# An antibody Fv against a NIPSNAP domain-containing protein

A glutamine in a target loop lies where the antibody's heavy (VH) and light (VL) variable domains meet, touching residues from both. The target is a NIPSNAP domain-containing protein from Pseudomonadota, possibly a single domain of it. All structures and outcomes here are computational predictions, and none has been confirmed by experiment.

Target sequence: MIGVGRSAQIIGDPQAAMAFAASMTEHIKGWPGVQRATCWASLAGATGTVAWWLEMTDLAAFEALNTAIASDKTYWAKVTEARDKGYFAPQSFHDNLMRQVA

Starting design: VH: EVQLVESGGGLIQPGGSLRLSCAASGLIFIFQNMSWVRQAPGKGLEWVSVIDPSGFSYYADSVKGRFTISRDNSKNTLYLQMNSLRAEDTAVYYCARLDTRSASWGQGTLVTVSS VL: DIQMTQSPSSLSASVGDRVTITCQASQDIRKFLNWYQQKPGKAPKLLIYDASKLQTGVPSRFSGSGSGTDFTFTISSLQPEDIATYYCQQLLTLSITFGQGTRLEIK

This is the structural model for those sequences.
């Protein structure tokens, strides 16, 4: 099992940013090879953090997804919306690719 | 580990063109903001350009209209096309991935613009 | 663009001294500020992120503080290996900017 984590810092309206994050999560659930997609907001610690988590079978599925993302016009329209609306600090995105241990 | 490797630097006459490349590994390239940062000999760091995952790009005023940043997500490669080069563009050019919690830098490639 | 004004531009101090460098942003950048160390012929190295958080593997003699527009970087007890140029960097916007640098030398 492969996990893909991504986090960002909210700088815009928190409610609008979280509604956007939920909308993006629903779109991501439809990506090929994605078994699970969730989105989380910080409760304590790094305030204003939103984190996405995706689960995929293996690295081959992840590499196939990279190709599919490039042609996903809906995904890129949502990315553009987030940028234009200023939901997240643009340099605050951080990614992890992880393998399952247990 | 993240590795960024620049290439394409060299000596060029004023008014000439040069294309820099940066090969990236150890990161999820399609999700990254990628930047070029330059440093003239004996001078400070100067941000040059950034491109986001969607291909949206921004430039420092000093290079607008002359430089074009681009990316090829299938090759994990960042590019800087530099046209109408001037002596003041002489610098080490770094490929960089910079965010609010981490930074990765290449070794730099030297561009020298002189008659 | 957000301008970053860094002070002083150069500094000479003795081993064991406390060193302080300041950085001022032209507008409120909250805590979106990083500090870098650069040694001659090398790429910059991240020391402090989010204004005050120490990067993994960075000695505890380095620290940062501030928010909004005024930021401070401190070396509590200067060591010989700390000879370098230090830069602040704002990361609130996509078009990032650096301070002009502080060149630190040992007396």
């Amino acid at each position: 099992m492969i996990g893909v984590g991504r986090s960002a810092q909210i700088i815009g309206d928190p409610q609008a940013a979280m509604a956007f994050a939920a909308s993006m999560t629903e779109h991501i659930k439809g990506w090929p090879g994605v078994q699970r997609a969730t989105c989380w907001a910080s409760l304590a610690g790094a305030t204003g953090t939103v984190a996405w988590w995706l689960e995929m079978t293996d690295l081959a599925a992840f590499e196939a997804l990279n190709t599919a993302i490039a042609s996903d016009k809906t995904y890129w329209a949502k990315v553009t919306e987030a940028r234009d609306k200023g939901y997240f600090a643009p340099q605050s995105f951080h990614d992890n690719l992880m393998r399952q241990v247990a | 580990e993240v590795q960024l490797v620049e290439s394409g630097g060299g000596l060029i006459q004023p008014g000439g063109s040069l294309r820099l490349s940066c090969a990236a590994s150890g990161l999820i390239f399609i999700f990254q903001n990628m930047s070029w940062v330059r440093q003239a000999p004996g001078k400070g760091l100067e941000w040059v350009s950034v491109i986001d995952p969607s291909g949206f790009s921004y430039y420092a005023d000093s290079v607008k209209g002359r430089f074009t940043i681009s990316r090829d997500n299938s090759k994990n490669t960042l590019y800087l096309q530099m046209n109408s080069l001037r002596a003041e563009d002489t610098a080490v050019y770094y490929c960089a991935r910079l965010d609010t919690r981490s930074a990765s830098w290449g070794q730099g490639t030297l561009v020298t613009v002189s008659s | 663009d957000i301008q970053m004004t860094q002070s002083p531009s150069s500094l000479s101090a003795s081993v064991g001294d406390r060193v302080t460098i300041t950085c001022q942003a032209s507008q409120d950048i909250r805590k979106f500020l990083n500090w870098y160390q650069q040694k001659p012929g090398k790429a910059p190295k991240l020391l402090i992120y989010d204004a005050s958080k120490l990067q993994t593997g960075v000695p505890s003699r380095f620290s940062g503080s501030g928010s909004g527009t005024d930021f401070t970087f401190t070396i509590s007890s200067l060591q010989p290996e700390d000879i370098a140029t230090y830069y602040c960097q704002q990361l609130l916007t996509l078009s990032i900017t650096f301070g002009q640098g502080t060149r630190l030398e040992i007396k």

Numbering is sequential along each chain. Antibody residues and changes carry a VH or VL label, and unlabelled residues belong to the target. The glutamine is Q91, and the site extends from its loop to strand residues such as R6 and D95 and helix residues such as I69, W76 and R83. Each candidate is built on the best design so far and compared with it.

## Contacts around P90, R83 and R6

The first candidate combines VH N33L/L98F with VL L94I and ranks level with the starting design. In CDR-H1, VH N33 hydrogen-bonds to Q91 and the backbone of P90, whereas leucine can only pack against P90. VH F98 grazes Q91 as its predecessor did, VL I94 keeps the old contacts, and VH T100 stops packing on Q91. The new nonpolar contact may offset the lost bonds, but the effects cannot be separated. The changes are not kept.

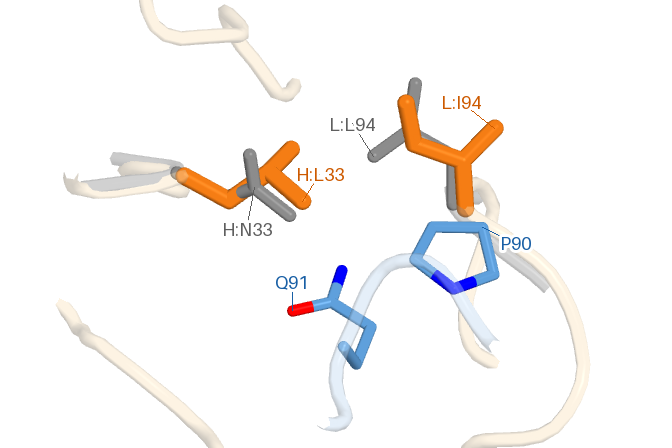
VH N33L and VL L94I beside P90 and Q91, with old side chains in gray, new ones in orange and target residues in blue. Throughout, dashed lines are the polar contacts of just the one model drawn; a bond that most other predictions lack is treated as absent in the text.

VH D52L, in CDR-H2, is expected to reduce affinity. The aspartate forms a salt bridge with R83, while leucine merely rests against the arginine, and the nearby hydrogen bond from VH S54 to R83 also disappears. A similarly sized side chain without the negative charge appears to be a poor substitute.

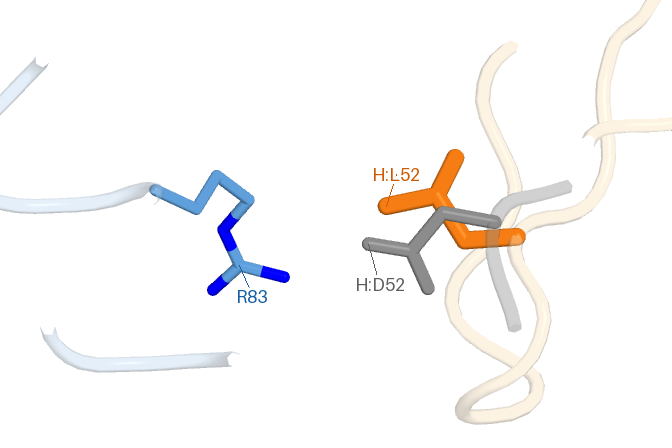
VH D52L next to R83.

VH F31N/N33S/V50I also ranks lower. In CDR-H1, VH F31 packs against R6, I69 and D95. Asparagine retains the R6 contacts and adds a hydrogen bond to Y75, but leaves I69 and D95. VH S33 loses both bonds to the P90–Q91 loop, and VH position 50 stays marginal. A backbone hydrogen bond to Q91 is gained at VH L98 and lost at VL L94. Either CDR-H1 change could account for the decline.

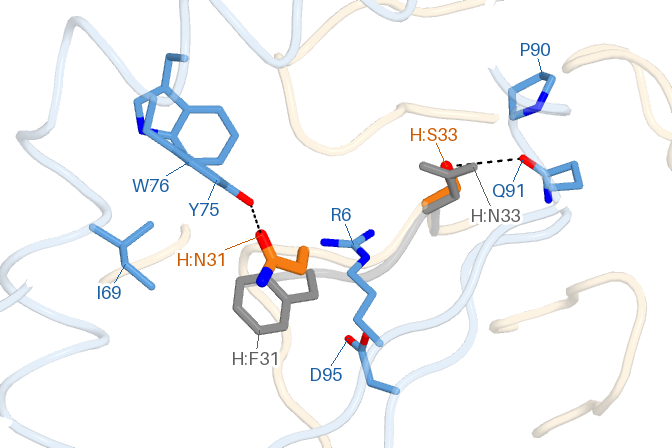
VH F31N/N33S with R6, I69, Y75, P90, Q91 and D95.

## The heavy-chain loops

VH D99S is expected to enhance affinity, and this candidate becomes the best design so far. The CDR-H3 aspartate only brushes Q91, F93 and H94, and serine brushes just the first two, so direct contacts do not explain the gain. One possibility is that a charge without a partner is costly to hold at the interface.

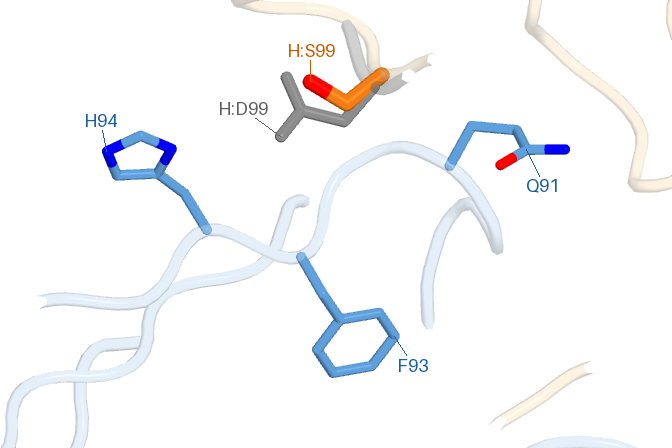
VH D99S near Q91, F93 and H94.

With VH S54D, the design ranks far lower. The CDR-H2 serine packs on W76 and hydrogen-bonds to R83. Aspartate keeps the packing, bonds to T80 and forms a salt bridge with R83, so the contacts alone would suggest a gain. The larger side chain may fit poorly against the helix, or its charge may be unwelcome so near VH D52.

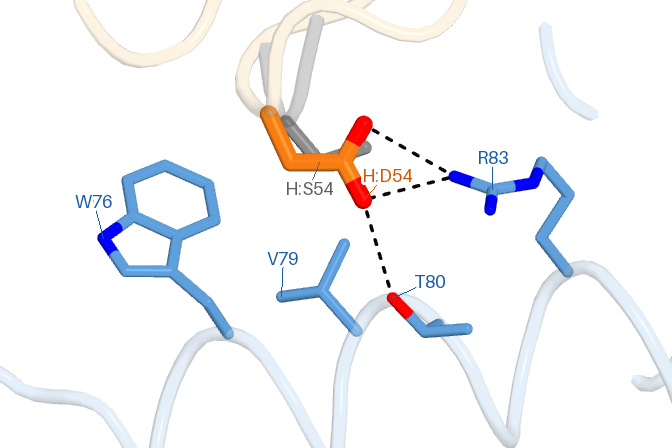
VH S54D facing W76, V79, T80 and R83.

VH Q32N leaves the ranking essentially unchanged. This CDR-H1 glutamine bonds to D95 in the starting design but makes only faint contact in the best design so far. The shorter asparagine restores the bond, perhaps gaining little over the bonds these groups can make with water. It is not adopted here.

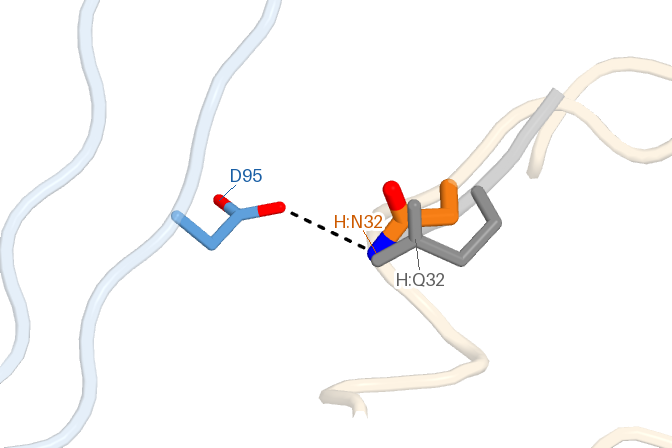
VH Q32N beside D95.

## Side chains against Q91, R83, R6 and I11

Predicted affinity falls with VL L91Y, in CDR-L3. Both leucine and tyrosine pack against Q91, but with tyrosine present VH T100 no longer does. A new hydrogen bond from VH S102 to H94 does not make up the difference. The ring may crowd the space that both chains share around Q91.

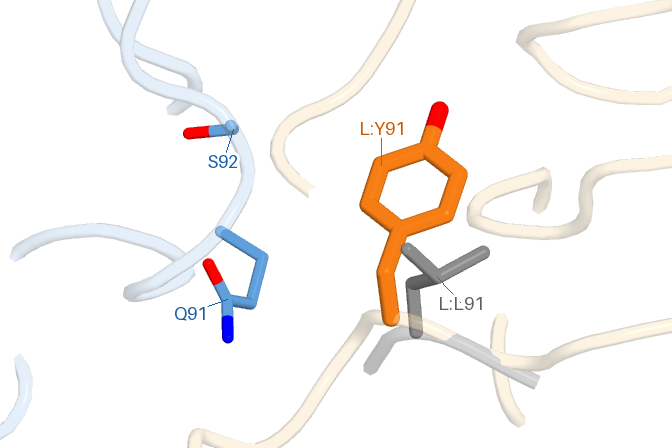
VL L91Y near Q91 and S92.

VH F56Y makes no appreciable difference to the ranking and is not kept. Either ring at this CDR-H2 position lies against R83, a common pairing of an aromatic face with arginine. The added hydroxyl finds no partner on the target.

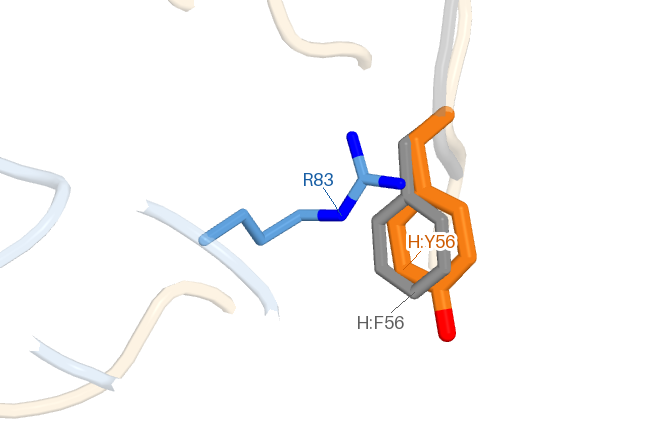
VH F56Y against R83.

VH F31D is expected to reduce affinity. Aspartate forms a salt bridge with R6, but gives up the backbone hydrogen bond to it and the packing on I69 and D95. It also places a negative charge close to that of D95, and VL L94 loses its backbone bond to Q91. Like asparagine earlier, it leaves I69, which suggests that this position needs a large nonpolar group.

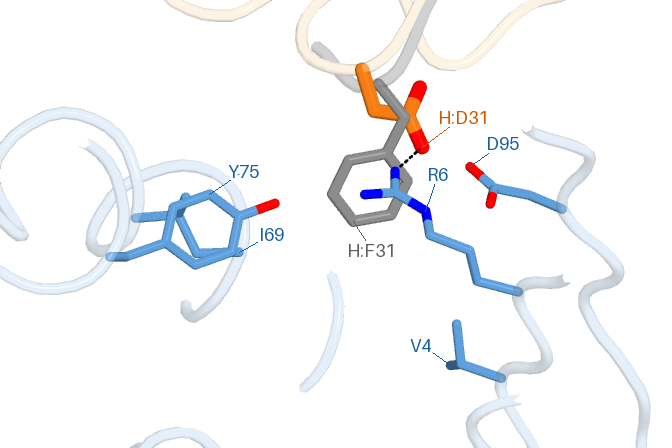
VH F31D among V4, R6, I69, Y75 and D95.

The candidate carrying VL F32Q ranks lower. The CDR-L1 phenylalanine covers Q9, I11 and A89, whereas glutamine retains only a glancing contact with A89. This largely nonpolar patch probably suits a broad ring better than a flexible amide.

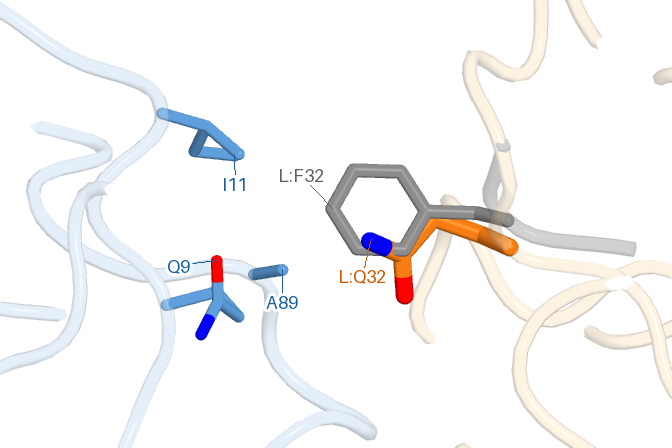
VL F32Q with Q9, I11 and A89.

## The P90 loop and the W76 helix

Combining VH N33W/L98F with VL I96L is expected to reduce affinity sharply. VH W33 packs on R83, P90 and Q91 and keeps a bond to the P90 backbone, but loses the bond to Q91. VH F98 and VL L96 contact Q91 much as their predecessors did, while the VH T100 packing and VL L94 backbone bond to Q91 are lost. Crowding by tryptophan is plausible, since VH L98F also appears in an earlier neutral candidate, but no change is isolated.

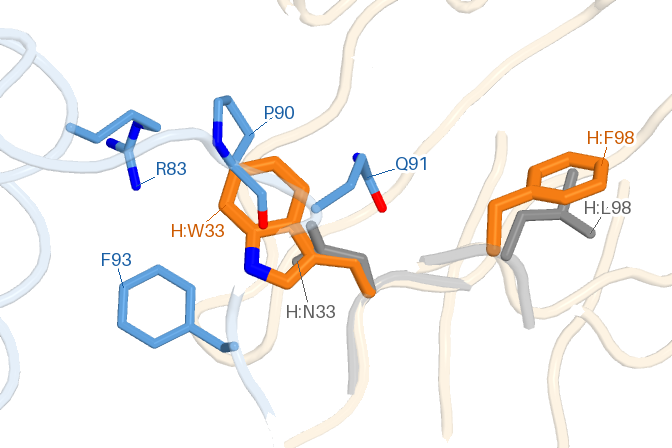
VH N33W/L98F around R83, P90, Q91 and F93.

VH S54I ranks far lower. Isoleucine packs against W76 and T80 but cannot hydrogen-bond to R83. Since both a charged and a nonpolar replacement reach T80 and fare poorly, limited room is the simplest shared explanation.

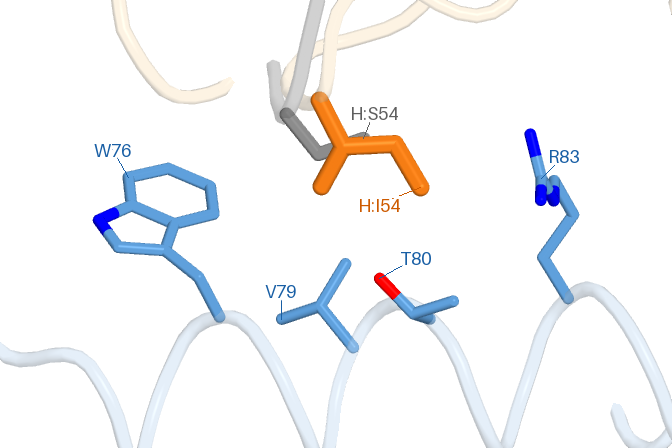
VH S54I beside W76, V79, T80 and R83.

For VL L94H, predicted affinity holds steady, and the change is not retained. Histidine packs on P90 as the CDR-L3 leucine does, although the backbone bond to Q91 is lost. This position seems tolerant, and that bond dispensable.

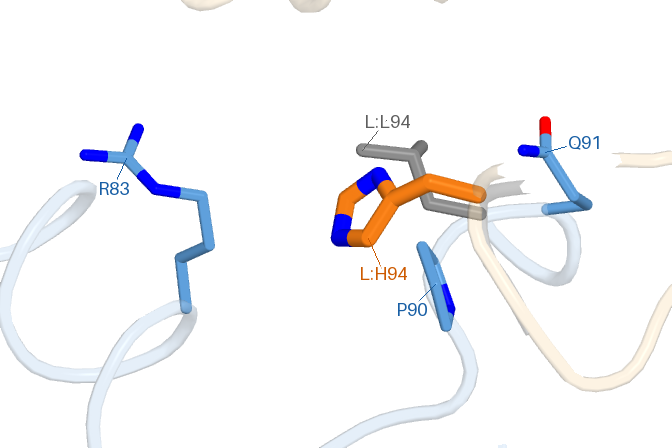
VL L94H near R83, P90 and Q91.

## CDR-H2 and the loops facing Q91 and H94

VH D52G/F56Q/R101K ranks below the best design so far. VH G52 has no stable target contact, so the R83 salt bridge is gone, and VH Q56 meets R83 without an aromatic face. In CDR-H3, VH K101 packs on H94 as arginine did, and VL R30 gains a bond to the I11 backbone. The result agrees with VH D52L, though the other changes may contribute.

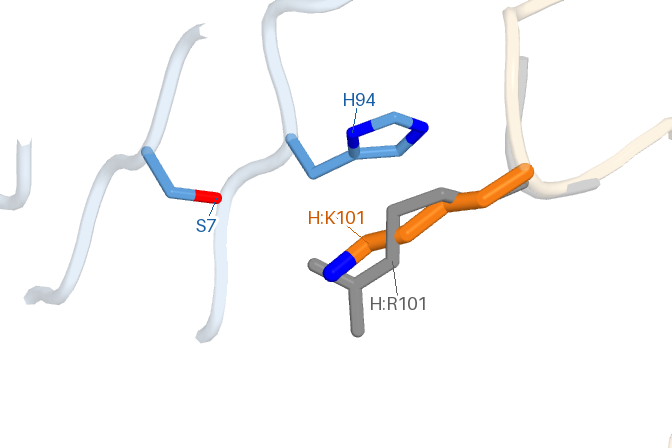
VH R101K near S7 and H94.

VH Q32N/P53G/S99N ranks higher and is carried forward. VH N32 bonds to D95, and VH I28 now packs against that residue too. VH G53 largely gives up the proline's contact with W76, VH S54 loses its bond to R83, and VH N99 lightly touches Q91, F93 and H94. Because VH Q32N alone is neutral, the gain probably involves the other changes or their combination. Glycine may let CDR-H2 settle differently, but the contacts do not establish this.

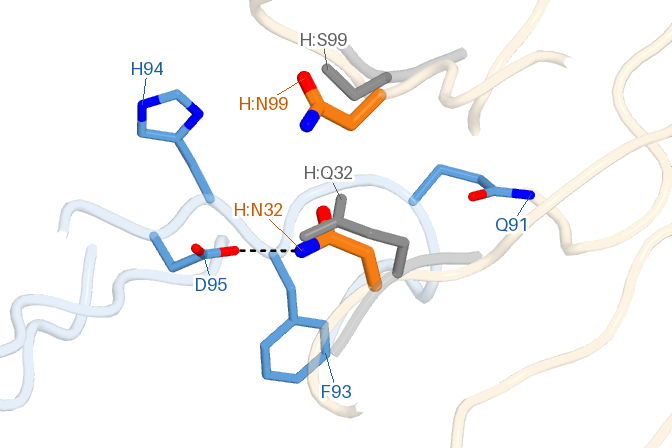
VH Q32N/S99N with Q91, F93, H94 and D95.

VL I96S is expected to enhance affinity and is adopted. The CDR-L3 isoleucine only packs against Q91, whereas serine hydrogen-bonds to it. The design improves despite losing the VL L94 backbone bond to Q91. A small hydroxyl side chain likely suits this enclosed glutamine by offering a polar partner while taking little room.

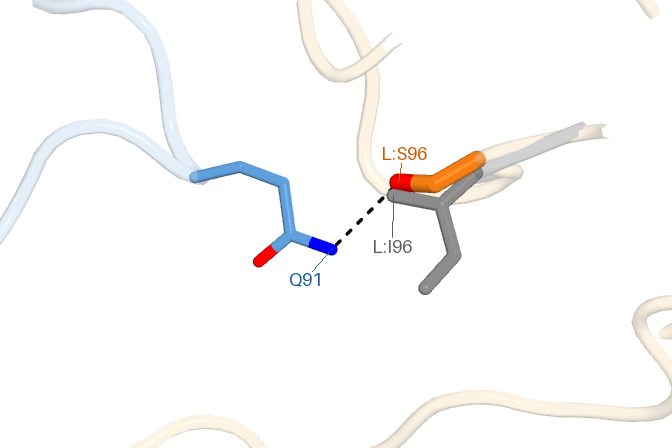
VL I96S beside Q91.

## The resulting interface

The best design overall carries VH Q32N/P53G/D99N and VL I96S, with VH position 99 having passed through serine. It ranks far higher than the starting design, and its interface is predicted with confidence.

Final design: VH: EVQLVESGGGLIQPGGSLRLSCAASGLIFIFNNMSWVRQAPGKGLEWVSVIDGSGFSYYADSVKGRFTISRDNSKNTLYLQMNSLRAEDTAVYYCARLNTRSASWGQGTLVTVSS VL: DIQMTQSPSSLSASVGDRVTITCQASQDIRKFLNWYQQKPGKAPKLLIYDASKLQTGVPSRFSGSGSGTDFTFTISSLQPEDIATYYCQQLLTLSSTFGQGTRLEIK

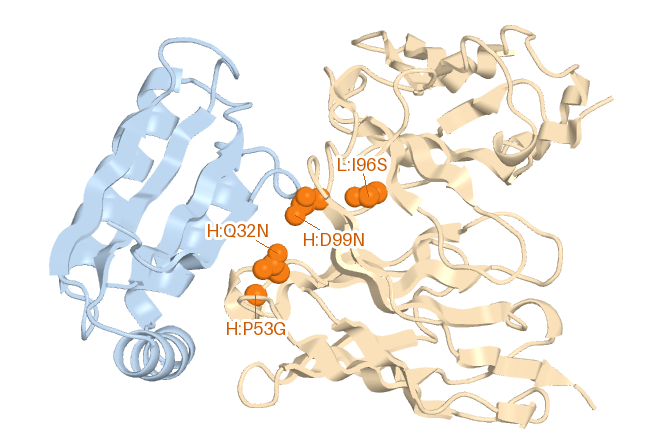
The whole final complex, with the target in pale blue, the binder in pale orange and side chains that differ from the start as orange spheres.

## What the predictions favor

The predictions favor compact polar partners around Q91. VH N33 and VL S96 hydrogen-bond to it, VH T100 pairs with its backbone, and VL L91 packs alongside. A neutral residue is preferred to aspartate at nearby VH position 99.

Nonpolar rings suit the flanks, with VH F31 against R6 and I69 and VL F32 over Q9, I11 and A89. R83 is best served by the negative charge of VH D52, with either phenylalanine or tyrosine at VH position 56. Beside W76, VH position 54 favors a small serine.

The changes to avoid are larger side chains at VH position 54, polar replacements for either flanking phenylalanine, loss of the VH D52 charge, and probably added bulk at VL position 91 or tryptophan at VH position 33. An extra salt bridge is no guarantee of higher predicted affinity, as aspartates at VH positions 31 and 54 both form one and both rank lower.